# Designing a nanobody against yeast YMR310C

The target was the putative methyltransferase YMR310C from Saccharomyces cerevisiae.

Target sequence: MSSTRKFKKVEKPLSQTRHYSLCIPTTLVSDCRNLSQITHKVYQVAKFASLFNVSEVVILEDNSQVDATKKKISTAKLILALLQYFVTPPYLRNTVFNEKFRPYLTAASKLPRLSTLPFTRYQKQDHGRYREGLTIKMQKPTLARKKIGKVFKQTKYINIGKSKALALQSQLVPINARVTIDTITRKIVSPQEAYGDFTGLDSQYGYYTRIASSFTDLFMKGPLKEGYTQSVYVPLTTRDTSIPELSSLPTAETNPHILLVFSTWDTLARAFKLDQDQFVDCQGPQEFFDAQLPCPVSNSDVADAIPMTLTTLSTVF

Starting nanobody, numbered sequentially along the chain: DVQLVESGGGLVQPGGSLRLSCAASGRTFSNYAVGWFRQAPGKEREFIGAISGSGKSIYYADSVKGRFTISRDNSKNTLYLQMNSLRPEDTAVYYCAAQRFKSLYPSGYDYWGQGTLVTVSS

Predicted complex (target, then binder):
């Protein structure tokens, strides 16, 4: 739902740590009866993804459930917009999100800001050296009338939520892109340079978000060119599978990227069935997982399972 | 450890066919999912497809689906890539790679061959 341009894919995370991607199904909100309940559920996902410095949140579409809310946008697109909203600085929200989506974001505007995000801590205590910004069209002075019919696709101007846009020192960048800025040097910097605790996959602070419409989209079309180091199934209900129990994680020094798939087996099976023509002689979804975890609580809600799982991985493994 | 050696590269006309082989030595080949990658000059490495350790699960990237066939012969410790209906954009150095696990997906490749060049030009 955000129309912001991706600046470029990151080849590898900059920090030497274990990087997690969370896969959540659209059925996460299947028992929600209104927008407020959906928004709260997604807020809990965003909260814990931010707290644990999760690199990516992937939304797996499962269209098997009836949408009781009768909204005009798909459930996957609503979840995506809400996840992006919660990691968008408040001063950029009206610019980043299309006006048509504002009714879907009303409940989100009333929820507490995520205090772990640097631009929440930042606005009062660090004197504003580093800011998140949005690149905007260059204002044409009198000299611009020499260019007939051309629109600049690049800019030096960044909306940082102040009355006047910041001009970059010596860079031209694509318009409509989220960036992290050093306001003293007037240069774009990596979020890790600015904030230190960044594990995301984008040129902006926050987890990367995407929709996976199929099993292939989940595993093969993510932002990392070489894919995930390890894929772990996190069941929400007890099912007999042939996936071995998780016994170890790759060490942090190898910069592993671990996909955690929070789902019922039925959701995975439906997604796999959509793609089965791309796989020859594949026995089923189990072949895409290196390990599984025990179901944290029988019939777990995804929003509760996320912090339980991430805590276990950080303290036990 | 496993060592991987690709062979079968060469010059071929558009529309032609070529078969690449990847010979593995060292540890038991059937313990590894293996895959093919390619890298065109000045471009980033592209995942082509992979086959599970048992040979029962095979994935192809959209760019080659229907034209390329991956197979393995675990008794000979060999991975094959049959390339048909070749196009100039298929010109690249082709690599085979093996994962530590039997799982079929495009990450966690720990062992790489040196590559074999395929040139498709008229």
């Amino acid at each position: 739902m955000s129309s912001t341009r991706k600046f470029k894919k990151v080849e590898k995370p900059l920090s030497q740590t274990r990087h997690y991607s969370l896969c959540i199904p659209t059925t996460l909100v299947s028992d929600c009866r209104n927008l407020s309940q959906i928004t709260h559920k997604v807020y809990q996902v965003a909260k814990f993804a931010s707290l644990f410095n999760v690199s990516e949140v992937v939304i797996l579409e499962d269209n098997s459930q009836v949408d009781a809310t009768k909204k005009k946008i798909s459930t996957a697109k609503l979840i995506l917009a809400l996840l992006q909203y919660f990691v968008t600085p408040p001063y950029l929200r009206n610019t980043v999100f299309n006006e048509k989506f504002r009714p879907y974001l009303t409940a989100a505007s009333k929820l507490p800001r995520l205090s772990t995000l640097p631009f929440t801590r930042y606005q009062k205590q660090d004197h504003g050296r580093y800011r998140e910004g949005l690149t905007i069209k260059m204002q044409k002075p009198t000299l611009a009338r020499k260019k007939i019919g051309k629109v600049f696709k690049q800019t030096k101007y960044i909306n940082i939520g102040k009355s006047k846009a910041l001009a970059l020192q010596s860079q031209l960048v694509p318009i409509n892109a989220r960036v992290t800025i050093d306001t003293i040097t007037r240069k774009i910097v990596s979020p890790q340079e600015a904030y230190g605790d960044f594990t995301g996959l984008d040129s902006q602070y926050g987890y990367y978000t995407r929709i996976a419409s199929s099993f292939t989209d989940l595993f093969m079309k993510g932002p990392l060119k070489e894919g995930y180091t390890q894929s772990v199934y996190v069941p929400l209900t007890t099912r007999d599978t042939s996936i071995p129990e998780l016994s170890s994680l790759p060490t942090a020094e190898t910069n592993p990227h671990i996909l955690l798939v929070f789902s019922t087996w039925d959701t995975l099976a439906r997604a796999f069935k959509l793609d089965q023509d791309q796989f020859v002689d594949c026995q089923g979804p189990q072949e895409f997982f290196d390990a599984q975890l025990p179901c944290p609580v029988s019939n777990s809600d995804v929003a509760d399972a996320i912090p339980m799982t991430l805590t276990t991985l950080s303290t036990v493994f | 450890d496993v060592q991987l050696v690709e062979s079968g590269g060469g010059l071929v006309q558009p529309g032609g066919s070529l078969r690449l082989s990847c010979a593995a030595s060292g540890r038991t080949f059937s313990n590894y999912a293996v895959g093919w990658f390619r890298q065109a000059p000045g471009k980033e490495r592209e995942f082509i497809g992979a086959i599970s350790g048992s040979g029962k699960s095979i994935y192809y990237a959209d760019s080659v689906k229907g034209r390329f066939t991956i197979s393995r012969d675990n008794s000979k410790n060999t991975l094959y890539l049959q390339m048909n209906s070749l196009r100039p954009e298929d010109t690249a150095v082709y690599y085979c790679a093996a994962q530590r696990f039997k799982s079929l997906y495009p990450s966690g490749y720990d062992y790489w061959g040196q590559g074999t060049l395929v040139t498709v030009s008229s």

Both the structures and the effects of each substitution came from computation, not measurement.

## The binder's three loops

The first variant carried R27F in CDR1 and Y105K in CDR3, and its predicted effect was inconsequential. Neither it nor the starting design could be placed reliably on the target, so the start remained the running best.

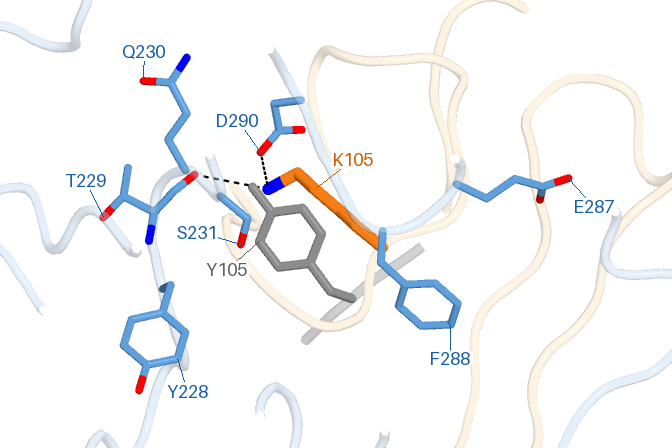
Y105K near target Q230, F288 and D290, with the old side chain gray, the new one orange and target residues blue. Throughout, dashed lines are the polar contacts of just the one model drawn; the description keeps to bonds found in a majority of the models.

For I58M in CDR2 with P106I in CDR3, the computed binding verdict was neutral. Removing proline's backbone constraint alongside a hydrophobic swap still produced no convincing complex.

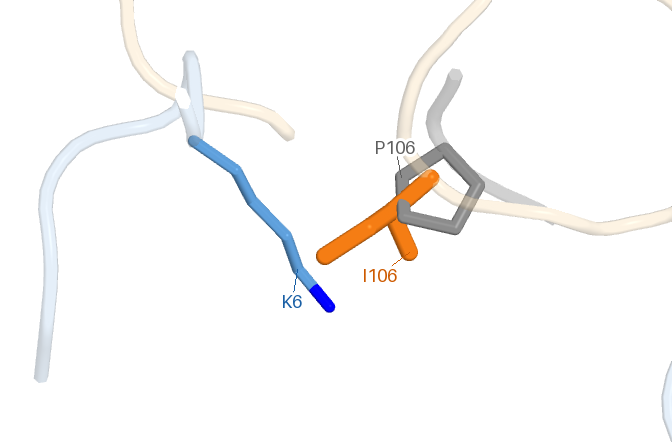
P106I near target K6, with the old binder laid onto the new pose.

Y105N with G108R, both in CDR3, was expected to leave binding as it was. With a smaller polar side chain and an added positive charge, the nanobody's placement stayed uncertain.

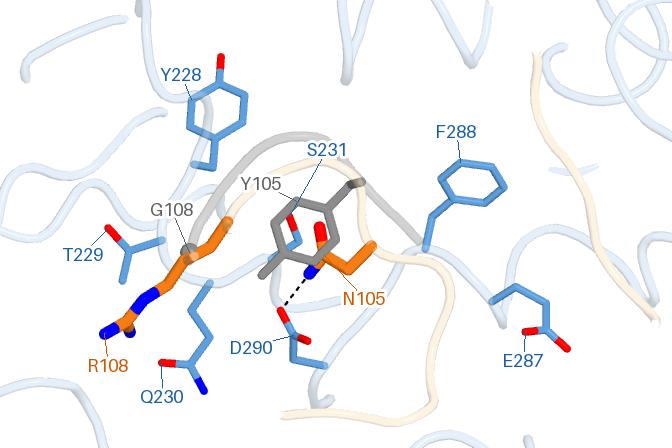
Y105N and G108R with target Y228, Q230 and D290.

## CDR3 and the surface around target F288 and D290

Next came K102G with Y105K: a far better binder in prediction, and the new running best. Binder K105 lay against target F219 and Q230 and formed a salt bridge with target D290. Lysine suits such a site, offering a hydrocarbon stem to an aromatic ring and a charged tip to a carboxylate.

Binder G102 made no consistent contact. Since Y105K had not helped alongside R27F, glycine may have let the loop bend into place, although neither substitution was tested alone.

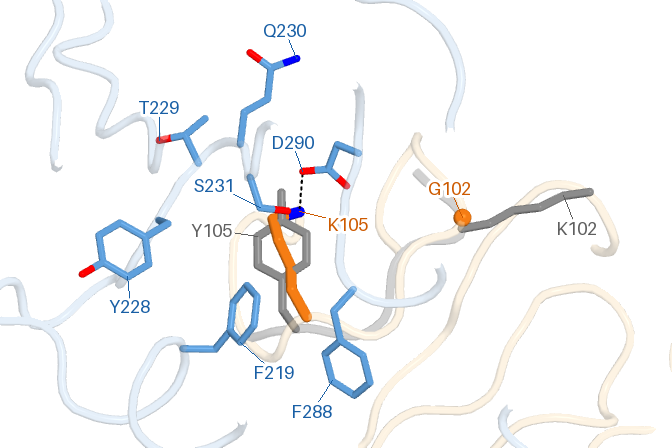
Y105K and K102G with target F219, Q230 and D290.

Consider F101Y, L104M and P106V, all in CDR3. Relative to the running best, predicted affinity fell sharply, and the nanobody sat differently. Binder P106 had rested on target F219 and M220, whereas valine found no lasting partner. Binder L104 had touched target E287 and F288, with a backbone hydrogen bond to E287; methionine lost that bond and met target T216, F279 and F288. The aromatic ring at binder 101 left target D290 for F219, M220 and F288, and hydrogen-bonded to S231. With so much moving, no single substitution could be blamed.

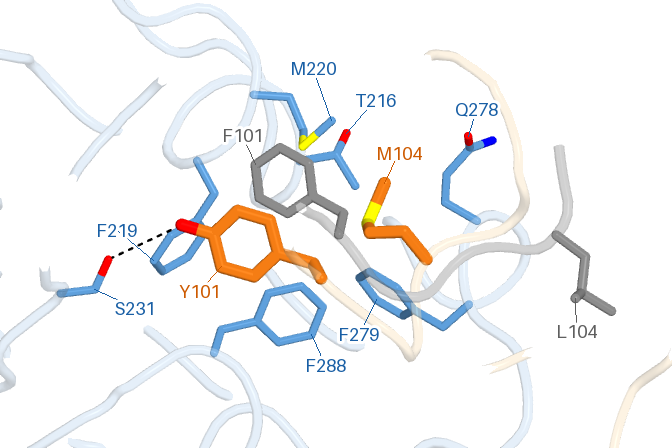
L104M and F101Y with target T216, F219 and F288, the old binder laid onto the new pose.

L104I alone, compared with the running best, was predicted to reduce affinity greatly. Leucine's contacts with target E287 and F288 gave way to no dependable binding arrangement. Isoleucine branches closer to the backbone, which this particular design may have been unable to accommodate.

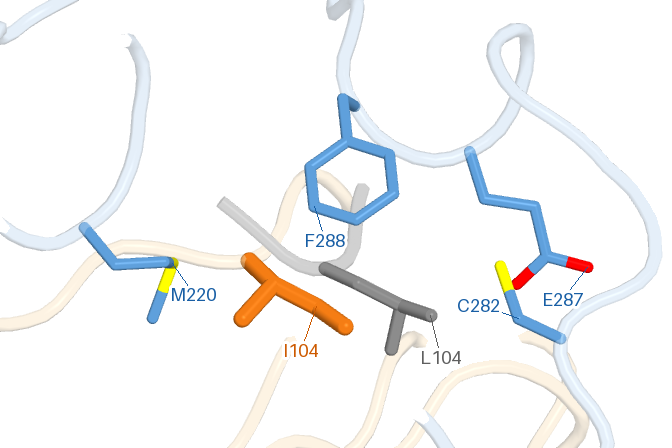
L104I beside target C282, E287 and F288.

The variant pairing K56R in CDR2 with F101W was computed to be strongly detrimental. Binder K56 had only grazed target V280 and D281, and arginine met Q283 instead. Tryptophan kept phenylalanine's contact with target D290, adding Q230 and a hydrogen bond to the T229 backbone.

Other contacts appeared too, but binder S57 lost its hydrogen bonds to target D281 and E287, and binder Y59 left target F288. The larger side chains may have gained locally at their neighbours' expense.

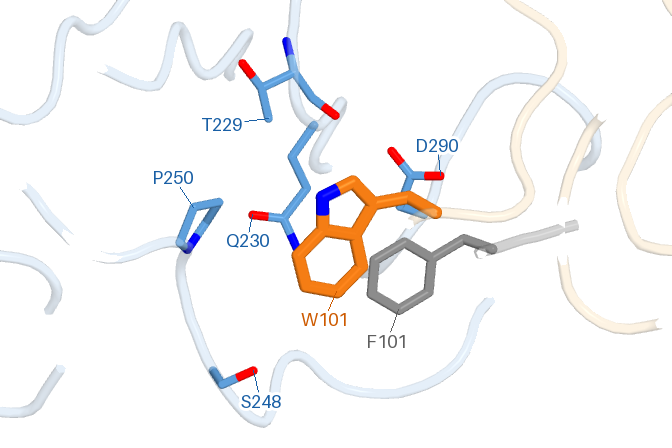
F101W with target T229, Q230 and D290.

For R27F, G102K and K105R together, the predicted binding verdict was highly unfavorable, with no trustworthy complex. Of the replaced binder residues, only K105 had steadily engaged the target, at F219, Q230 and D290. Arginine preserved its charge, so its different shape or the loss of glycine's flexibility might have mattered, though R27F could not be excluded.

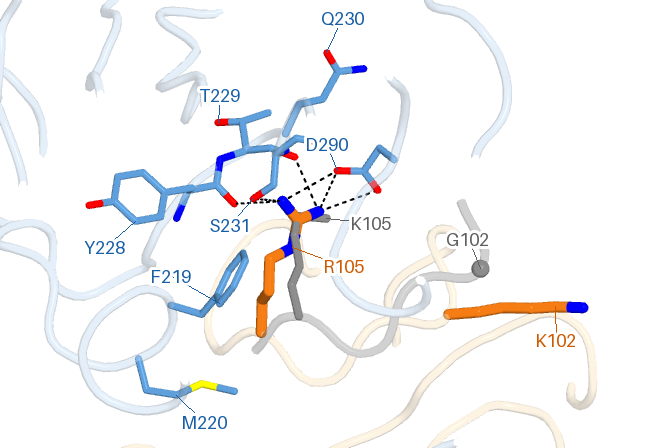
K105R and G102K with target F219, Q230 and D290.

## CDR2, CDR3 and the adjoining framework

Y59F in CDR2 with S107T in CDR3 was expected to improve binding, and both joined the running best. Binder F59 kept tyrosine's contacts with target T216, Q278, F279 and F288 and added M220. Shedding a hydroxyl plausibly suited this largely hydrophobic patch.

Binder T107, like serine, lay against target G227 and Y228 and hydrogen-bonded to the Y228 backbone. Binder D62 also reached target Q278. The gain belonged to the pair.

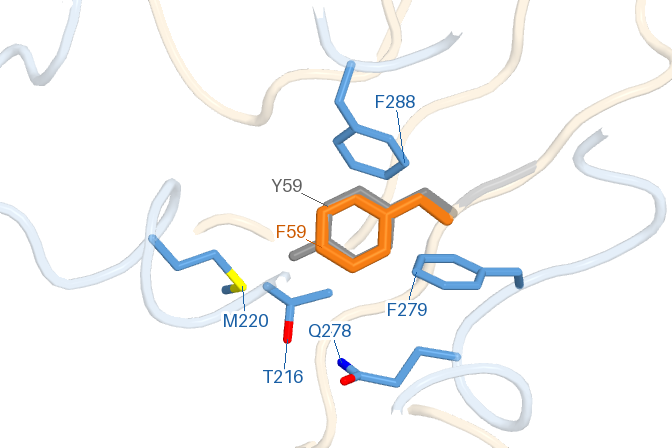
Y59F among target T216, M220, F279 and F288.

Then V64E in the framework with F101R: essentially no change in predicted binding, so neither was kept. Binder position 64 had no steady partner either way, and arginine touched target Q230 and D290 as phenylalanine had, suggesting that a ring was dispensable there. Framework contacts shuffled, with binder K65 trading its salt bridge to target D277 for a hydrogen bond to that residue's backbone.

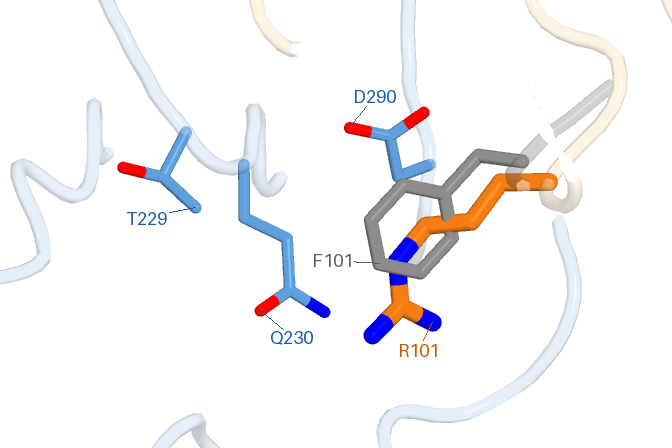
F101R beside target T229, Q230 and D290.

Consider A33S in CDR1 with L104I. Relative to the running best, modelled affinity was about level, and the pair was set aside. Binder position 33 made no regular contact before or after, while I104 retained leucine's backbone bond to target E287 and its packing against E287 and F288.

The same substitution had been very costly earlier. Perhaps F59 and T107 had steadied the interface, or S33 compensated; either way, its effect depended on the surrounding sequence.

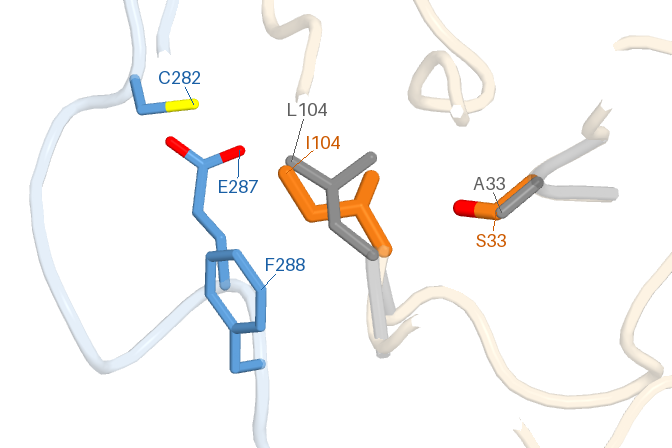
L104I and A33S with target C282, E287 and F288.

The combination of D62V, F101Y and T107S, compared with the running best, was predicted to roughly preserve affinity and was not adopted. Framework V62 still touched target Q278, and binder Y101 added a hydrogen bond to target Q230. Binder S107 kept its bond to the target Y228 backbone but lost packing there, and binder E44 lost its salt bridge to target K225. Small gains and losses may have cancelled.

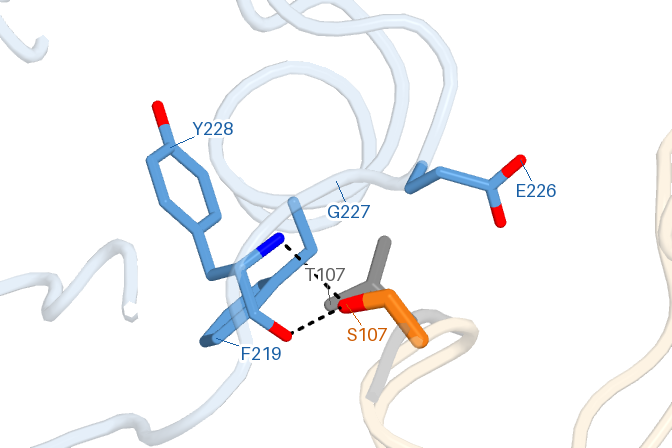
T107S beside target G227 and Y228.

The variant with A50S in CDR2 and R100K and F101R in CDR3 was computed to be slightly beneficial, becoming the running best. Binder positions 50 and 100 had no persistent target contacts before or after, and position 101 still met target Q230 and D290. The contacts did not explain this small gain.

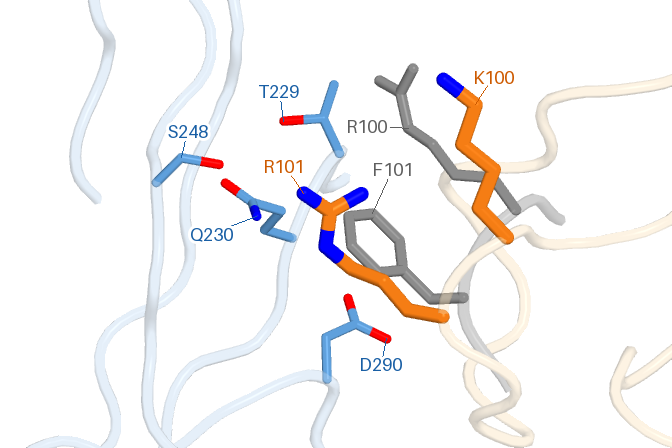
F101R and R100K with target Q230 and D290.

## CDR2 and the loop around target D281

For K56E with S57M, the predicted binding verdict was strongly unfavorable, and the nanobody could no longer be placed with confidence. Binder S57 had touched target C282 and hydrogen-bonded to E287 and the D281 backbone, a role methionine's bulkier, nonpolar side chain is ill suited to. Glutamate at binder 56 may also have been repelled by target D281. Either substitution could have accounted for the loss.

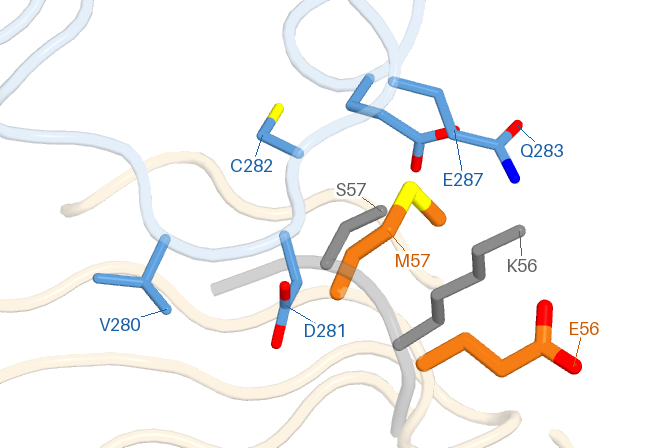
S57M and K56E with target D281, C282 and E287.

## The whole interface

The overall best design carried A50S, Y59F, R100K, F101R, K102G, Y105K and S107T. It had a confidently modelled interface and was predicted to bind far better than the start.

Final sequence: DVQLVESGGGLVQPGGSLRLSCAASGRTFSNYAVGWFRQAPGKEREFIGSISGSGKSIFYADSVKGRFTISRDNSKNTLYLQMNSLRPEDTAVYYCAAQKRGSLKPTGYDYWGQGTLVTVSS

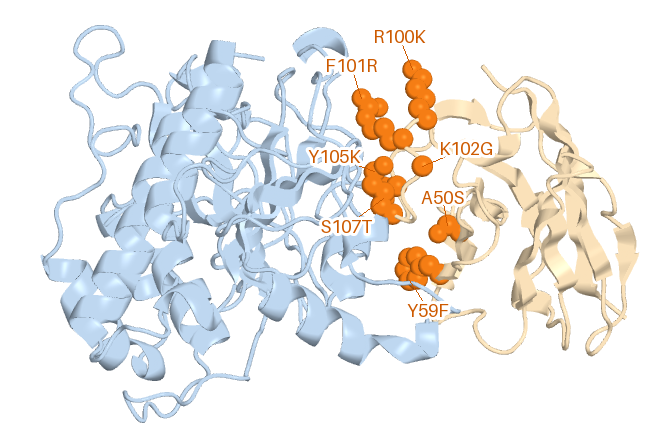
The final complex, with the target pale blue, the binder pale orange and side chains differing from the start as orange spheres.

In CDR3, the predictions favored lysine at 105, spanning target F219 and D290, together with glycine at 102. Around them, binder L104 covered target E287 and F288, binder P106 rested on target F219 and M220, and a small hydroxyl side chain at binder 107 bonded to the target Y228 backbone. Binder position 101 accepted phenylalanine, tyrosine or arginine in suitable backgrounds.

In CDR2, they favored phenylalanine at 59 against the hydrophobic patch and a small hydrogen-bonding serine at 57. Backbone bonds from binder I58 and Y60 to target V280 and Q278 extended the interface, as did salt bridges from binder E44 and K65 to target K225 and D277.

The predictions argued against pairing an acidic residue at binder 56 with a bulky one at 57, enlarging 56 and 101 together, and combinations that replaced G102, K105 or P106. Isoleucine at 104 called for caution, having been tolerated in one background and very costly in another.